User: The target is RNA 2',3'-cyclic phosphodiesterase from Bacillota: MGAKQHRSVTQHLFCILKDIEAALHIDGVINMRLFIAINFDGQVKSNIDNIIKIIEKYANQGRFVKKEHLHLTLEFLGEIAEERVEDITSAMEVLNSAPFTISLSSIGFFKGRDGHIYWLGITENKDLMDMQEELHDLLLERAFKLENRKYKPHVTIGRKVKMVNAFNLDELKESIREIQIPVNSIELMKSERIDGKLVYTEIFSKALRS

The starting minibinder is: QDLELNLSKRNLNELKAEVARARERVAAAGGGGERAAAERELAELEEKLSFYILMYQDAMNSGDIDPDDDQ

The predicted pose of the binder on its target:
Amino acid sequence: MGAKQHRSVTQHLFCILKDIEAALHIDGVINMRLFIAINFDGQVKSNIDNIIKIIEKYANQGRFVKKEHLHLTLEFLGEIAEERVEDITSAMEVLNSAPFTISLSSIGFFKGRDGHIYWLGITENKDLMDMQEELHDLLLERAFKLENRKYKPHVTIGRKVKMVNAFNLDELKESIREIQIPVNSIELMKSERIDGKLVYTEIFSKALRS
Amino acid sequence: QDLELNLSKRNLNELKAEVARARERVAAAGGGGERAAAERELAELEEKLSFYILMYQDAMNSGDIDPDDDQ
Repeated sequence: MGAKQHRSVTQHLFCILKDIEAALHIDGVINMRLFIAINFDGQVKSNIDNIIKIIEKYANQGRFVKKEHLHLTLEFLGEIAEERVEDITSAMEVLNSAPFTISLSSIGFFKGRDGHIYWLGITENKDLMDMQEELHDLLLERAFKLENRKYKPHVTIGRKVKMVNAFNLDELKESIREIQIPVNSIELMKSERIDGKLVYTEIFSKALRS
Repeated sequence: QDLELNLSKRNLNELKAEVARARERVAAAGGGGERAAAERELAELEEKLSFYILMYQDAMNSGDIDPDDDQ
């Protein structure tokens, strides 16, 4: 077996094997975009959607969050290999938090060249912050790469929003403050686009217990 | 200063580098007013970075940024 002949055949076979692997991986065993969130019941989603509809009347541009996509993120995980999902769900299973209630507190936005990002704030809540910190630490113990900044809970309601008139956001403050969100579970969610449409799929749910 | 909403990996990395340089300025500062000014600058930059990361992750999660196209 000559060295030159051997190298040529090996390189050719390697290319063929890489093509076969690529075709097999097209069947969907790739990275998944994952996050852990608090989801909302239908009444909470409807109440937030009413706020969105009011803002939308004063906008000539915006990508407003659809009712079915509303959530409060606890941790963004990014692109995760499917094999690592069990490490995430094991962290969620050992979480010690009991059920609690959070309240919305405010509405704000961050300015941008192509439009603003609008969000709803959360009234300071020790149970929420403690649960997120515990979850964060459990994930770090399992070697996930996470941002090490202070958790800032919020509900995104619109992106690239351009308002046509000055609307006083303070007029919404009292209706926002009335919205209470029971937290009885947290969910591992997958984010993907199917036929150009955003789809969030629940992978796992952890019920909170006393 | 308004946050630029052109959310990109390049802009994120530039802001991270700016924070790192501000930390070095705090470490190198002698005392008194120079140190206090450096610490205020660092705190402002860390807050900007925190919001930028939050918006970047939200945009990635919603598919508004394609991570393969982001530089």

Every structure and binding effect here is predicted by computer rather than measured.

In the first step, could E47N boost affinity for the target? Binder E47, on helix 2, forms a salt bridge with target K152.

Expert: No, predicted binding stays level, so the starting design remains the baseline. N47 hydrogen-bonds to the same lysine, which may make up for the lost charge pairing.

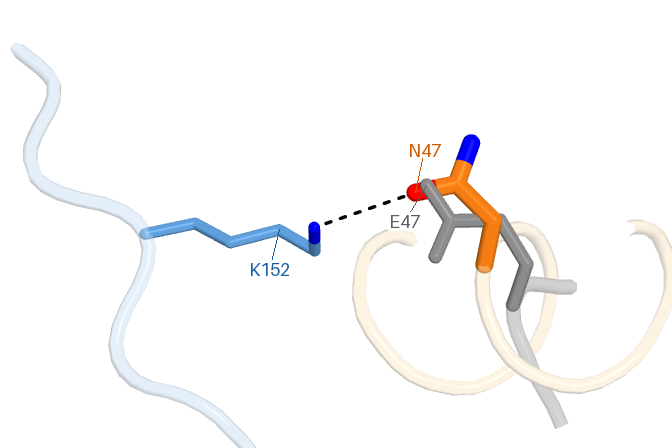
E47N beside target K152, with the old side chain in gray, the new one in orange and the target residue in blue. Dashes in these pictures mark polar contacts in a single prediction; the text counts only contacts that most of the models share.

User: Binder L5, in the strand, rests on target F110. I'm worried L5V might wreck binding. Should I be?

Expert: No, it seems to leave modelled binding alone. Valine, well suited to strands, touches target F110 and I117, and its backbone pairs with that of K111.

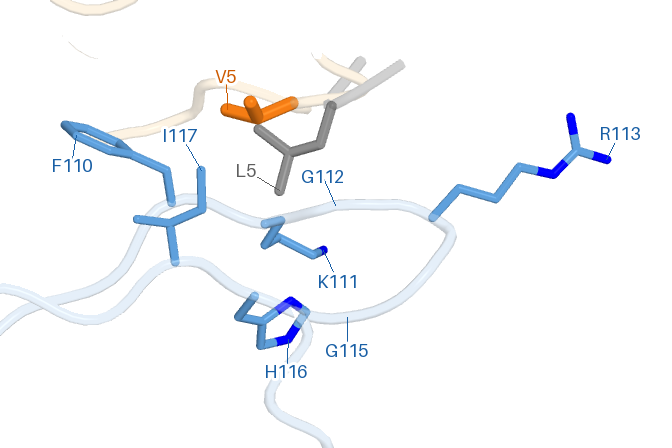
L5V with target F110, K111, I117 and nearby loop residues.

User: Binder E4, next door, only grazes target R113. Identify the impact of E4Q on binding strength.

Expert: Computed binding strength is unaffected. Q4 merely brushes target K111 and G112, so neither side chain appears to contribute much.

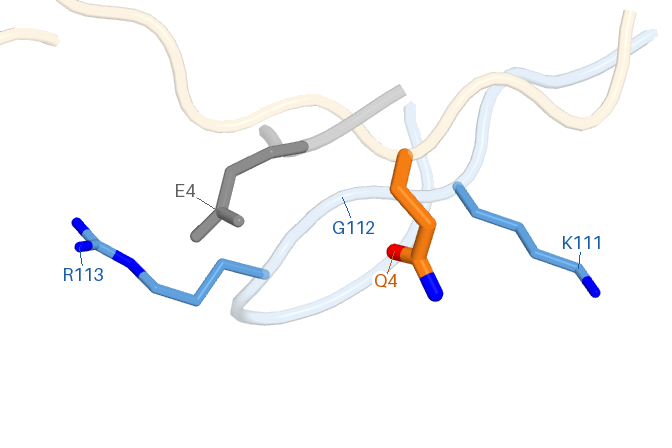
E4Q near target K111, G112 and R113.

User: Binder A59, on helix 2, hardly reaches target R159. Any binding benefit from A59L?

Expert: No benefit and no harm are predicted. Leucine lies against that arginine, but binder D58 and S62 lose their hydrogen bonds to it, possibly cancelling the gain.

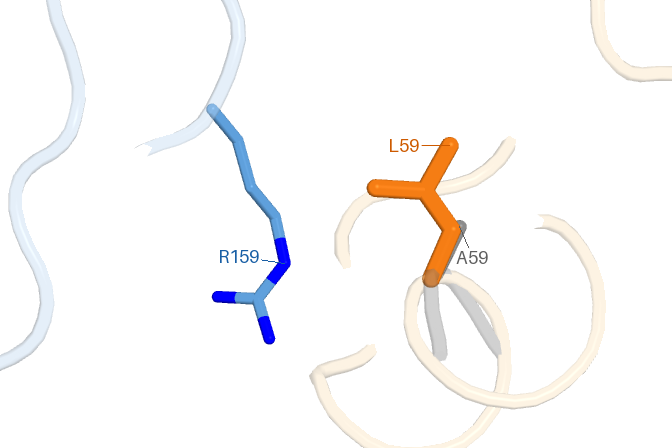
A59L beside target R159.

User: Binder I53, on helix 2, sits against target E147 and R149. Does I53V hurt binding?

Expert: No, predicted binding is essentially unchanged. The shorter valine keeps target E147 and lets go of R149, suggesting that this contact is dispensable.

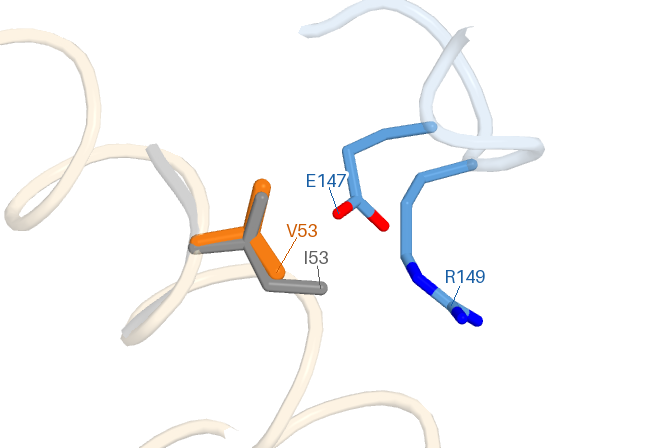
I53V with target E147 and R149.

User: Binder D2, in the N-terminal loop, touches target K111 and forms a salt bridge with it. Could D2P boost affinity?

Expert: No, binding is expected to stay level. Proline gives up the salt bridge but rests against target F109 and K111, perhaps an even trade.

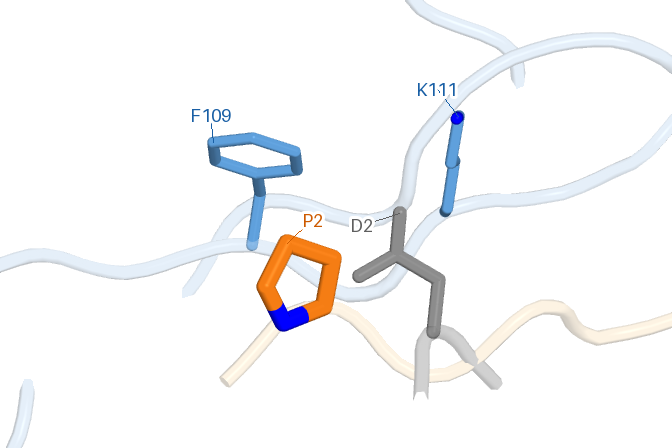
D2P near target F109 and K111, with the old binder laid onto the new pose.

User: Binder D58, on helix 2, hydrogen-bonds to target T156 and has a backbone hydrogen bond with R159. Should I worry that D58E might wreck binding?

Expert: No, the prediction leaves binding where it was. The longer glutamate touches target F76, hydrogen-bonds to H154 and T156, and pairs its charge with R159. Binder S62 loses its bond to that arginine, which may offset these additions.

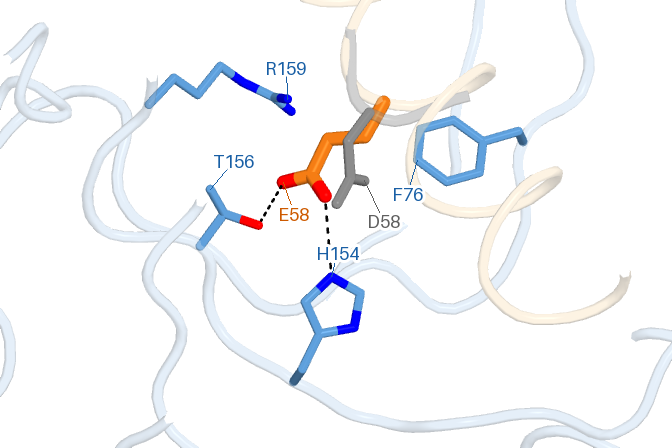
D58E among target F76, H154, T156 and R159.

User: Back to binder I53, against target E147 and R149. What is the impact of I53N?

Expert: Modelled binding strength is unaffected. Like valine, asparagine retains only target E147, so this position apparently does not need a hydrophobic side chain.

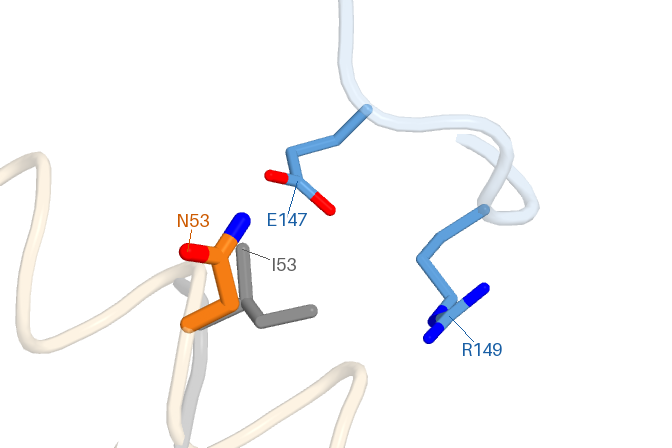
I53N with target E147 and R149.

User: Binder M55, on helix 2, lies against target F110 and I117. Any benefit from M55I?

Expert: No computed benefit, and no harm. Isoleucine keeps both partners and also reaches target H154. One sizeable nonpolar side chain seems able to stand in for another here.

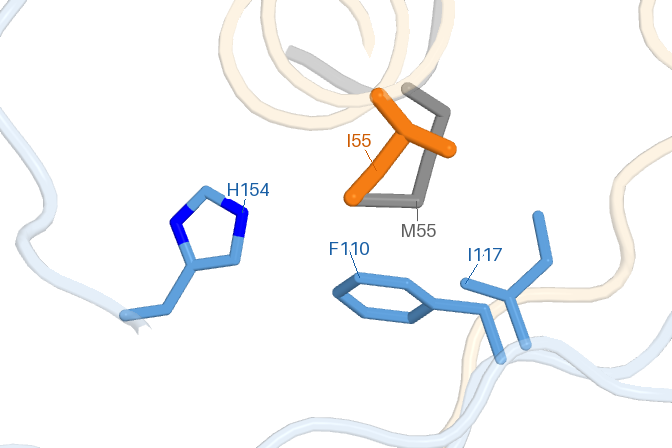
M55I with target F110, I117 and H154.

User: Binder F51, a helical turn away, contacts target F110 and K152. Does F51M hurt binding?

Expert: No, predicted binding is about the same. Methionine meets the same residues, suggesting that the phenyl ring offers nothing a flexible nonpolar chain cannot. No change so far is carried forward.

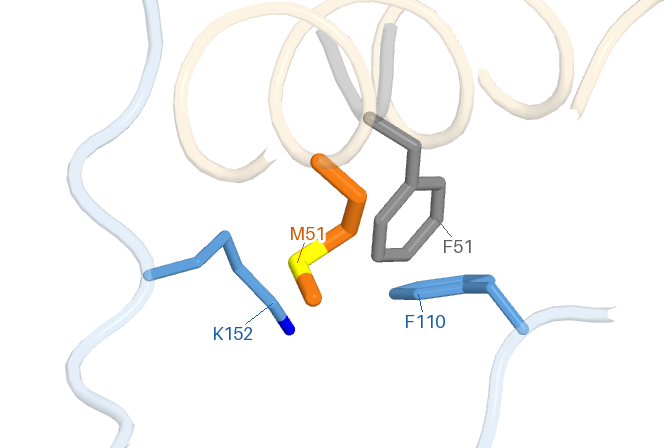
F51M with target F110 and K152.

User: Binder N61, late in helix 2, touches target F35 and F76 and has a backbone hydrogen bond with S191. Could N61I boost affinity?

Expert: Yes, it is predicted to boost binding. I61 keeps those contacts, reaches target T73 and Y200, and adds a backbone hydrogen bond with Y200. Neighboring binder M60 also engages target R33 and F76. A nonpolar side chain probably suits these aromatic surroundings better than an amide, which is costly to take out of water. N61I joins the baseline.

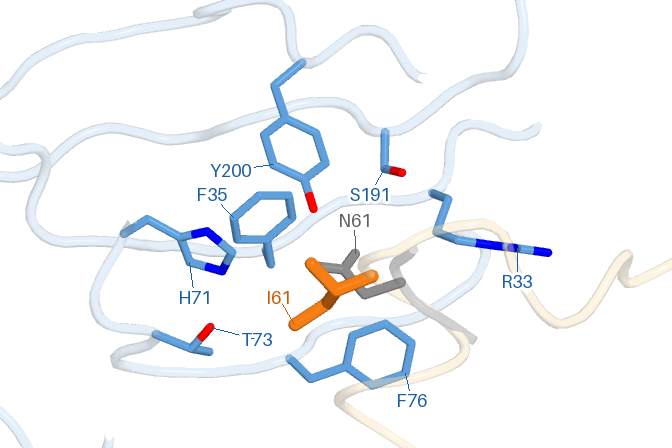
N61I among target residues including F35, T73, F76, S191 and Y200.

User: On that baseline, binder M55 still meets target F110 and I117. I'm worried M55Q might wreck binding. Should I be?

Expert: No, computed binding holds steady, and the baseline keeps methionine. Glutamine is polar but similar in length, which may be why it preserves both contacts.

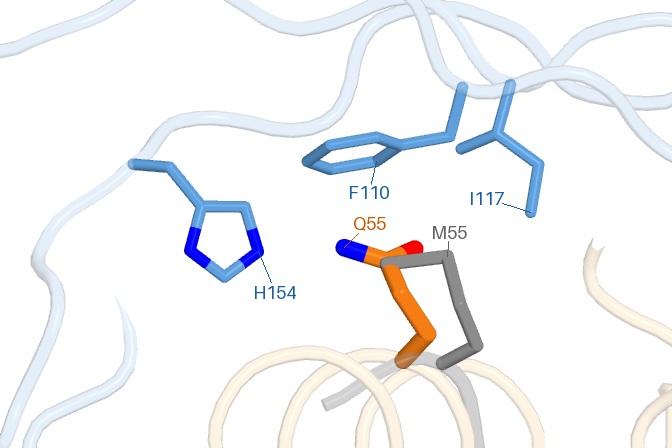
M55Q near target F110, I117 and H154.

User: Binder I53 still leans on target E147 and R149. Identify the impact of I53V with N61I present.

Expert: Predicted binding strength is again unaffected. Valine once more keeps only target E147, supporting the idea that this position is permissive. The baseline retains I53.

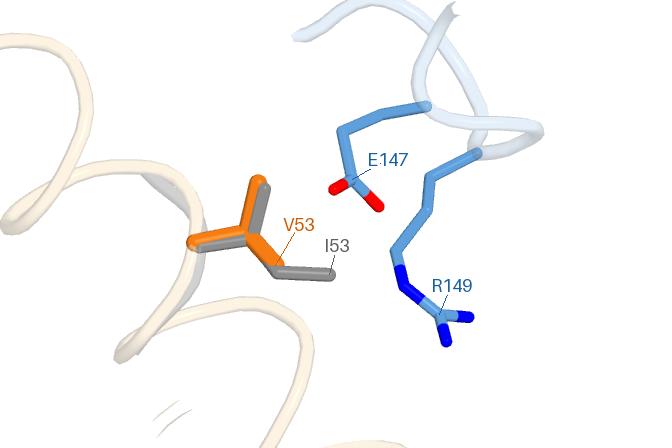
I53V on the N61I baseline, with target E147 and R149.

User: In this baseline, binder F51 rests on target F110 alone. Any binding benefit from F51W?

Expert: Yes, a large predicted benefit. W51 spans target F110, W119, K152 and H154, so the broader indole ring probably fills space that phenylalanine and methionine leave open. Elsewhere, binder L3 and L5 settle against target F110, and binder N6 hydrogen-bonds to the backbone of target R113. Binder R23 also moves away from the like charge of target R149, though binder L49 loses contact with that arginine and binder I61 with target T73. F51W is carried forward.

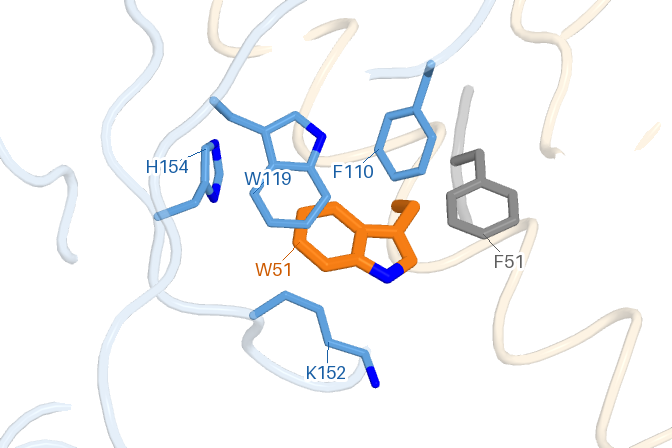
F51W among target F110, W119, K152 and H154.

User: Binder M55 now touches target F110, I117, W119 and H154. Does M55A hurt binding?

Expert: Yes, it is predicted to hurt, so the baseline stands. Alanine only skims target F110 and I117 and no longer reaches W119 or H154. A few contacts form elsewhere, but binder N6 and S50 lose hydrogen bonds to the target's backbone. Since isoleucine and glutamine are tolerated, bulk seems to matter more than exact chemistry, although those steps use baselines without W51.

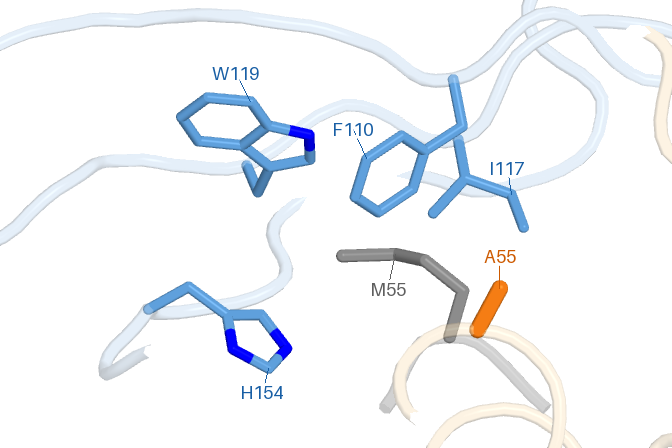
M55A with target F110, I117, W119 and H154.

User: Which design comes out best overall?

Expert: The F51W/N61I variant, which is predicted to bind far better than the start and has a confidently modelled interface: QDLELNLSKRNLNELKAEVARARERVAAAGGGGERAAAERELAELEEKLSWYILMYQDAMISGDIDPDDDQ

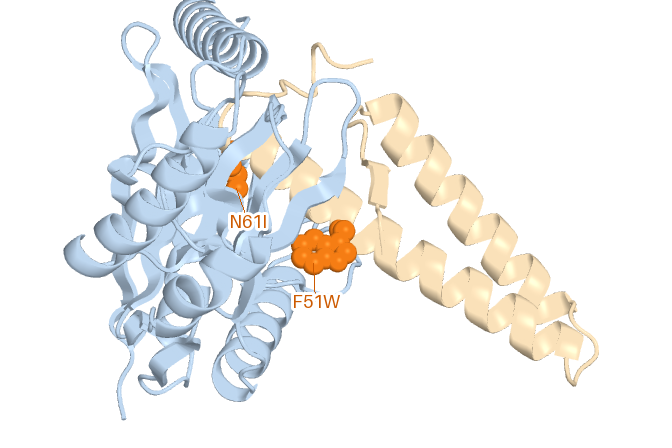
The whole final complex, with the target in pale blue, the binder in pale orange and the F51W/N61I side chains as orange spheres.

User: What does this target want from a binder?

Expert: The predictions favor a helix that fills the target's aromatic patches. Binder position 51 does best with tryptophan, against target F110, W119, K152 and H154. Binder position 55 shares that patch and appears to need a side chain of roughly methionine's size. Binder position 61 prefers nonpolar isoleucine among target F35, F76 and Y200.

Polar contacts surround these anchors. The binder's strand pairs with the backbone of target K111, binder D58 bonds to target H154 and T156, and binder D64 forms salt bridges with target R63 and R159, though no step tests position 64. Binder positions 2, 4, 5, 47, 53, 58 and 59 accept the changes tried without predicted gain, so an extra contact alone promises little. The predictions argue against shrinking position 55 to alanine, leaving an amide at 61, or settling for a smaller side chain at 51.